The starting design was a nanobody modelled against methionine–tRNA ligase from an uncultured Clostridium species (possibly just one domain of the enzyme).

Target: MDYDTFSKVEMRVAKVTACEKMKESRKLLKLTVFDGERERTILSGIAKWYEPEHLIGKQVGIVANLAPRPMMSGKYLSEGMILAADTADGGAAVFFFNDDVLPGSRIH

Starting nanobody: QVQLVESGGGLVQAEGSLRLSCLVSGDTSYVITMGWYRQAPGKQREFVARITSGGTIEYADSVRGRFTISKDNSKKTLYLQMGSLQPEDTAVYYCRLMDFEIYWGQGTQVTVSS

Predicted starting complex, target first:
């Protein structure tokens, strides 16, 4: 992947302003995040490892320019992806910023 | 959504070979990675191998050089070719697929006798 291709992926800081478990899925959390300009909804399959109260108020990385994905037969549009890594046992780990950064800041 | 079904496990003697298959059904348009994990009795599940949608392949150090992961997109099947098997490879092997969610198969038992 050359730099021009990499630079097209928009990774940004977003602040989690709301988060809830979804009764329709044991795997998904519905996050409302502020991306520096507006709130957006992201569905993320991290519910097994994260409770909503662990996420609200945190600053996470997102892929901000991913095409929205219809979820749950079109009831929801997921407007991005929370940045995470695989754990050794095949789960997921979200990273958080140690210091306060401005929501919307480009991640590089 | 996505469903995963493993097959190809069994009993094999040390230094033997097996090929595991994982049949994927459902929508694969959003797949980020597919891979294999294993869990021996009394141990935590551990990573074995994965392949990304972009074709990057990774192996655990304990299987590098002995195992080969591959996929056949036309058959929607992920494979794990296991060679030079040792008793320490005895475990239940799980297929894993990640998109916005993590999906697991039911597992297939591999038993390596000395």
């Amino acid at each position: 992947m050359d730099y021009d291709t990499f630079s097209k992926v928009e990774m940004r800081v977003a602040k989690v302003t709301a988060c809830e478990k979804m009764k329709e899925s044991r795997k998904l959390l519905k996050l409302t995040v502020f991306d520096g300009e507006r709130e957006r909804t992201i569905l993320s399959g991290i519910a097994k490892w994260y409770e909503p109260e662990h996420l609200i108020g945190k600053q996470v990385g997102i892929v901000a320019n991913l095409a929205p994905r219809p979820m749950m037969s079109g009831k929801y549009l997921s407007e991005g992806m929370i940045l995470a890594a695989d754990t050794a046992d095949g789960g997921a780990a979200v990273f958080f910023f140690n210091d306060d950064v401005l929501p919307g800041s480009r991640i590089h | 959504q996505v469903q995963l079904v493993e097959s190809g496990g069994g009993l094999v003697q040390a230094e033997g070979s097996l090929r595991l298959s994982c049949l994927v059904s459902g929508d694969t348009s959003y797949v980020i990675t597919m891979g294999w994990y294993r869990q021996a009795p009394g141990k935590q599940r551990e990573f074995v191998a994965r392949i990304t949608s972009g074709g990057t392949i990774e192996y655990a150090d304990s299987v590098r050089g002995r195992f080969t992961i591959s996929k056949d997109n036309s058959k929607k099947t992920l494979y794990l070719q296991m060679g030079s098997l040792q008793p320490e490879d005895t475990a239940v092997y799980y297929c894993r697929l990640m998109d916005f969610e993590i999906y697991w198969g039911q597992g297939t038992q591999v038993t390596v006798s000395s």

Numbering is sequential along each chain, not by an antibody scheme. All structures and effects here were computed from predicted interfaces; none was measured.

The nanobody sat on a patch of strands and loops. Its R50 (CDR2) and R96 (CDR3) formed salt bridges with target D86, and its framework residues Y37, R45, F47 and W104 met the target's A88–G90 stretch. From CDR1, Y30 rested on target R69 and I32 on target M81. In CDR3, D99 paired with target R69, while residues 100–102 reached target K27, L28, G45, W49, M71 and G91.

The mutation F100→D, in CDR3, was expected to enhance affinity. The phenylalanine had lain against target R69 and M71. Aspartate kept the M71 contact and a backbone hydrogen bond with target G45, and formed a salt bridge with R69, which probably explains the gain. This mutant became the parent, the design that further mutations were made in and compared with.

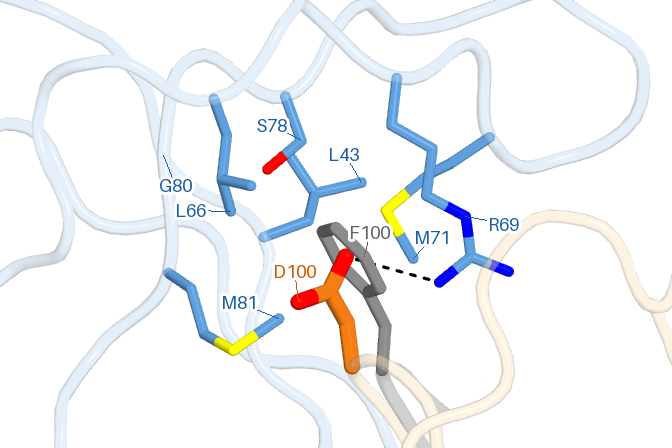
F100→D near target R69 and M71, with the old side chain gray, the new one orange and target residues blue. In every panel, a dashed line is a polar contact in that particular model; the description keeps to bonds found in a majority of the models.

Together, D100→E and E101→M were predicted to be helpful. Glutamate kept the G45 bond but traded the salt bridge and M71 contact for packing on target M81. Where E101 had touched target L28, methionine lay against both L28 and K27, whose long aliphatic stem can suit a nonpolar neighbour. Binder D99 also gained a hydrogen bond through its backbone to R69, and binder Y103 settled against K27. Both mutations were carried forward.

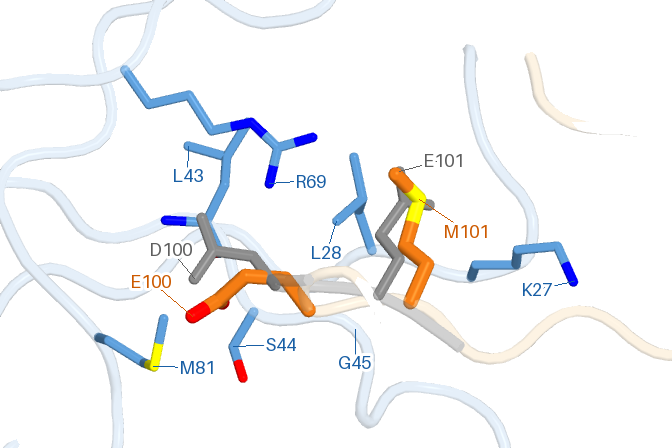
D100→E and E101→M among target K27, L28, R69 and M81.

Going back with E100→D was predicted to be harmless, though no improvement. The shorter acid still touched target M81 but lost the G45 hydrogen bond. Either acid apparently served, which points to M101 as the likelier source of the previous gain. The parent kept E100.

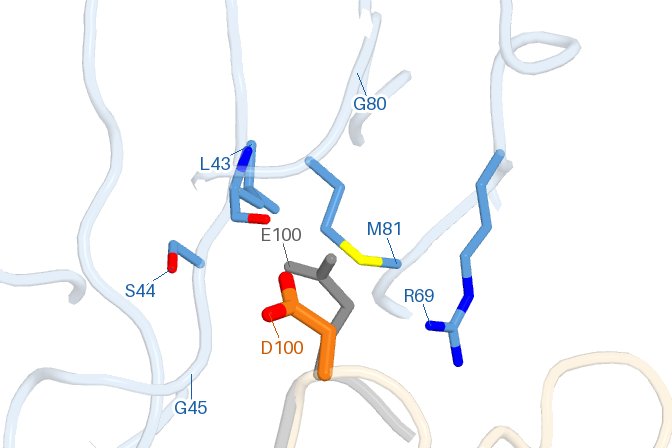
E100→D near target G45, R69 and M81.

R96→A was expected to reduce affinity sharply. The arginine had paired with target D86 while packing on G90 and hydrogen-bonding to its backbone. Alanine has neither the charge nor the reach for that, and the mutant could not be placed reliably on the target.

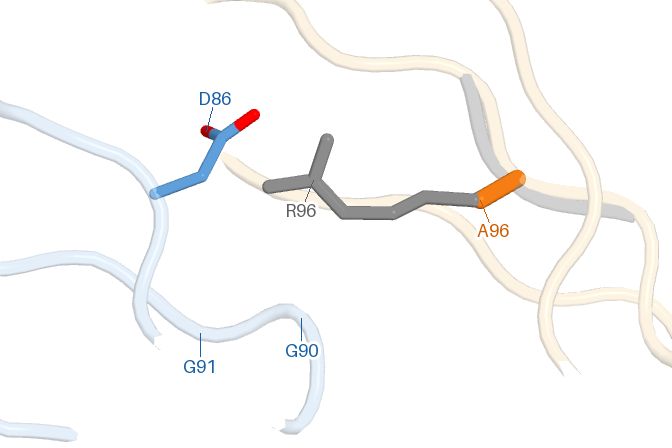
R96→A laid onto the parent's pose, with target D86, G90 and G91.

With E100→W, the prediction was harmful. Beyond the glutamate's G45 and M81 contacts, tryptophan spread over target L66, R69, M71 and G80, and hydrogen-bonded to S78 and the G80 backbone. However, binder D99 lost its backbone bond to R69, and Y103 left target K27. Negative charge near R69 may matter more here than the surface a ring can cover.

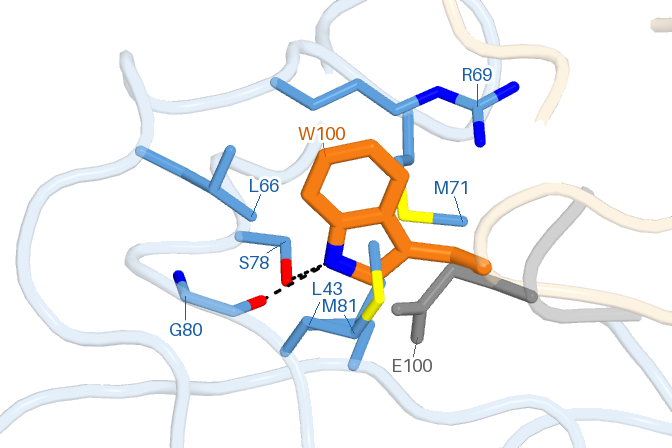
E100→W among target L66, R69, M71, S78, G80 and M81.

The charge reversal R96→E was predicted to be very harmful, and gave no trustworthy pose. It put an acid where the arginine had met target D86 and the G90 backbone, so repulsion probably compounded the loss of those bonds.

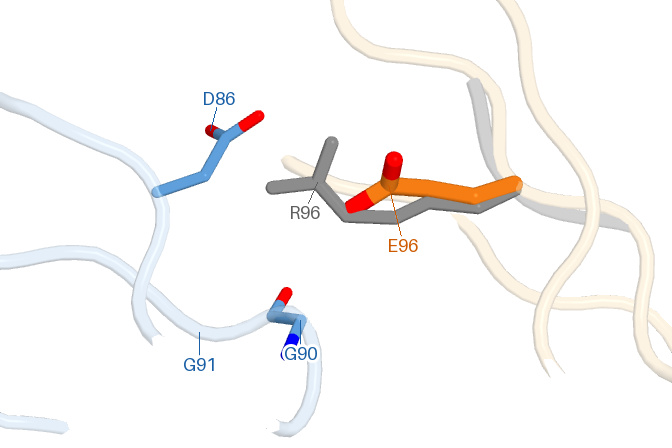
R96→E superimposed on the parent's pose, near target D86, G90 and G91.

Combining Y30→E with Y103→Q was expected to reduce affinity greatly. The tyrosines had rested on target R69 and K27 respectively, and without them the binding mode became uncertain. An acid near R69 might look attractive, but this mutant gave up both rings, and the blame cannot be divided.

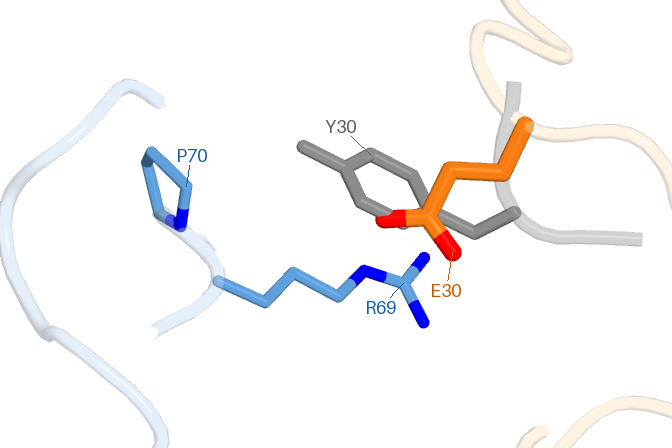
Y30→E laid onto the parent's pose, beside target R69 and P70.

Y30→D with R96→H was predicted to be severely harmful, again without a dependable pose. The ring against target R69 was gone, and histidine, short and mostly neutral, is a poor substitute for arginine opposite target D86. Since losing R96 alone had been so costly, this says little about D30.

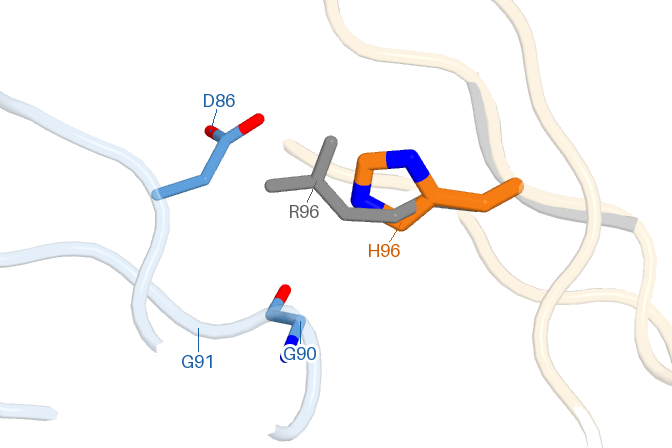
R96→H placed on the parent's pose, with target D86, G90 and G91.

The pair R50→K and M101→Q was expected to leave affinity about the same. Lysine preserved the salt bridge with target D86, and glutamine, similar in length to methionine, still lay along target K27 and L28, although binder Y103 lost touch with K27. A positive charge at 50 and a long neutral chain at 101 seemed sufficient. The parent stayed as it was.

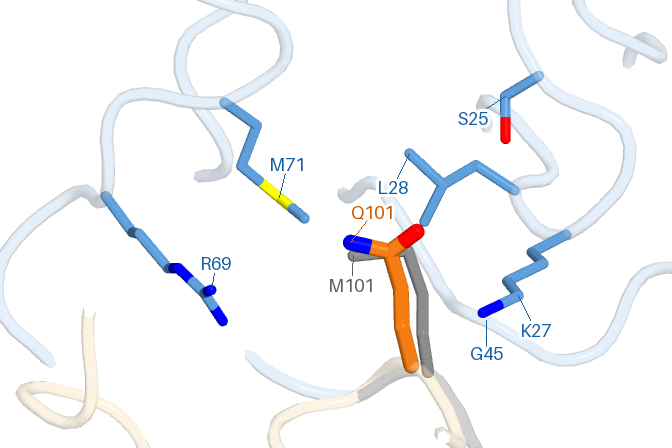
M101→Q near target K27 and L28.

Y30→F came out as harmless in the prediction, with no real gain. Phenylalanine sat on target R69 as tyrosine had, so the hydroxyl appeared dispensable. The parent retained Y30.

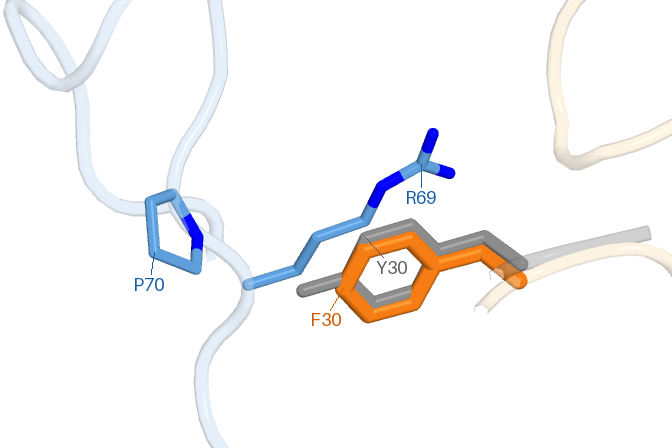
Y30→F beside target R69 and P70.

For Y30→S, a large reduction in affinity was expected. Serine made no lasting contact with the target, binder I32 and E100 both came off target M81, and Y103 came off K27. Set beside the phenylalanine result, this suggests that a ring on R69 steadies the surrounding interface too.

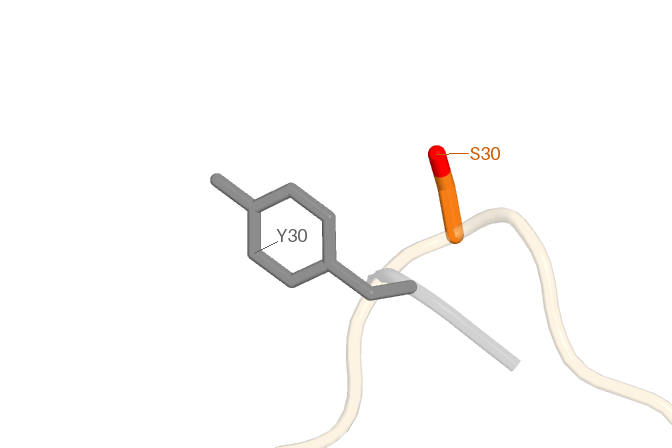
Y30→S with the parent laid onto the mutant's pose, where no target residue is near enough to draw.

T33→S in CDR1 plus M98→N in CDR3 was predicted to enhance affinity. Their own contacts hardly explain it: T33 had no consistent partner, and S33, M98 and N98 only grazed target D86. Elsewhere on the binder, R50 now packed on D86, R96 added a hydrogen bond to the target G91 backbone, and E100 formed a salt bridge with R69. Smaller neighbours may have let the arginines settle, but neither mutation can be credited alone. This became the new parent.

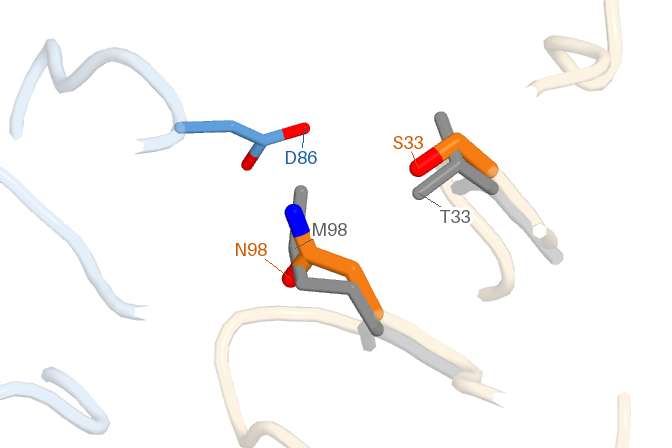
T33→S and M98→N around target D86.

M101→D was predicted to be strongly harmful. Aspartate gained a salt bridge with target K27 but gave up methionine's packing on L28, and binder Y103 lost its K27 contact. An exposed ion pair was presumably poor compensation for the coverage of a longer, uncharged chain.

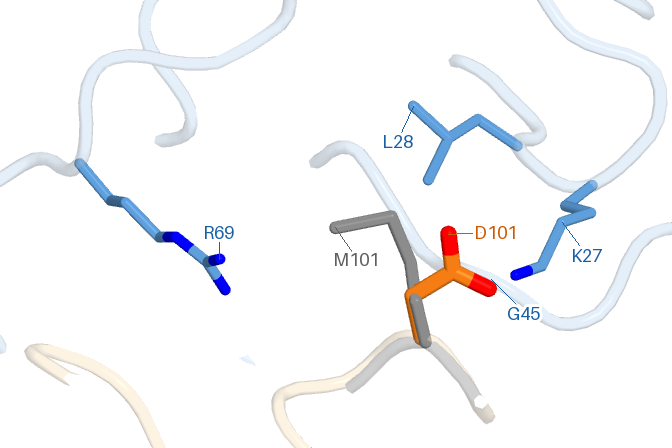
M101→D near target K27 and L28.

A mutant carrying Y30→G and E100→W was expected to reduce affinity substantially. Glycine scarcely reached target R69, and tryptophan packed on L66, R69 and M81 without the glutamate's salt bridge. Binder I32 left M81, and the recent gains at R50 and R96 vanished. Removing the ring at 30 and adding one at 100 had each been unfavorable alone, so both probably contributed.

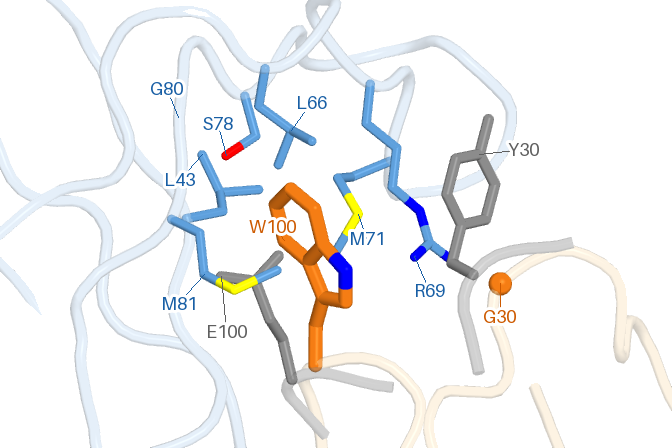
Y30→G and E100→W, with target L66, R69 and M81.

Y30→R together with D99→P was predicted to be highly harmful, leaving no credible pose. Both original residues had engaged target R69. Arginine brings a like charge to that spot, while proline lacks aspartate's charge and restricts the backbone. Either could have been responsible.

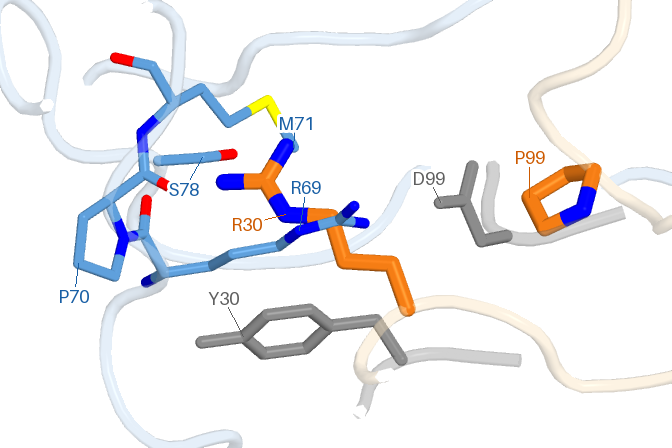
Y30→R and D99→P laid onto the parent's pose, near target R69, P70 and M71.

With I32→R and D99→S, the expected affinity fell steeply. Arginine still touched target M81, but serine lost the aspartate's salt bridge and backbone bond to R69. Binder D27 paired with R69 instead, E100 shifted from target M81 to M71, R50 packed less on D86, and I102 lost its backbone bond to target K27. Losing D99 is a plausible cause, though the two mutations were not separated.

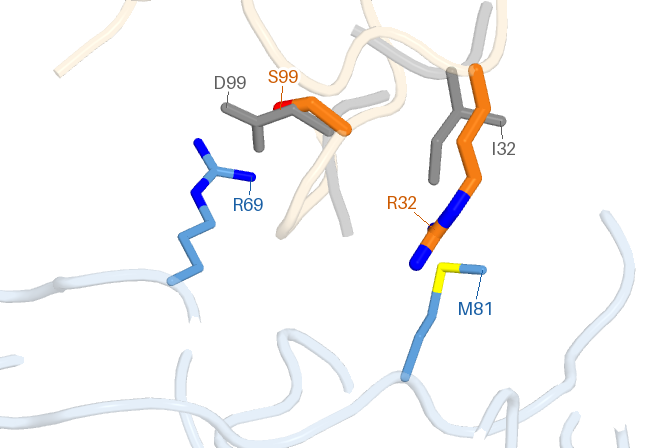
I32→R and D99→S with target R69 and M81.

The best design overall carried T33→S, M98→N, F100→E and E101→M. Its interface was modelled with confidence, and its predicted affinity was far better than the starting nanobody's.

Final nanobody: QVQLVESGGGLVQAEGSLRLSCLVSGDTSYVISMGWYRQAPGKQREFVARITSGGTIEYADSVRGRFTISKDNSKKTLYLQMGSLQPEDTAVYYCRLNDEMIYWGQGTQVTVSS

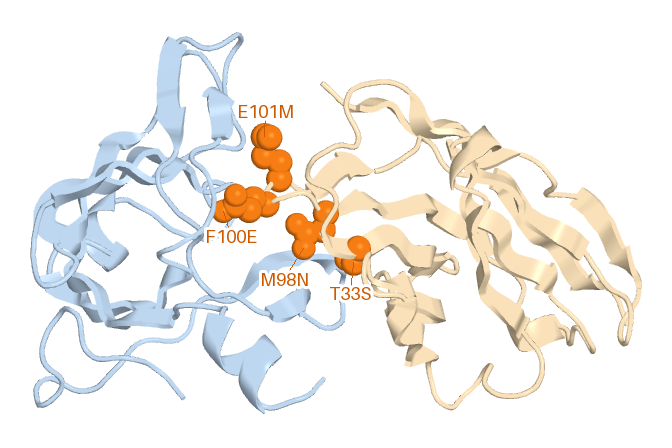
The final complex, with the target pale blue, the binder pale orange and the changed side chains as orange spheres.

For this target, the predictions favor a binder that meets two opposite charges. Target D86 calls for arginine at binder position 96, which also bonds to the G90–G91 backbone, and a positive residue at 50, where lysine was tolerated. Target R69 calls for tyrosine or phenylalanine at 30 and an acid at 100, and probably the aspartate at 99, which was only changed alongside other residues.

Target K27 and L28 favor a long neutral side chain at 101, either methionine or glutamine. Serine at 33 and asparagine at 98 were favorable as a pair, and the framework contacts along target A88–G90 went untested.

The predictions argue against replacing R96, removing the ring at 30, putting a large aromatic at 100, or placing aspartate at 101. A new salt bridge or broader packing was not enough when it came at the expense of neighbouring contacts.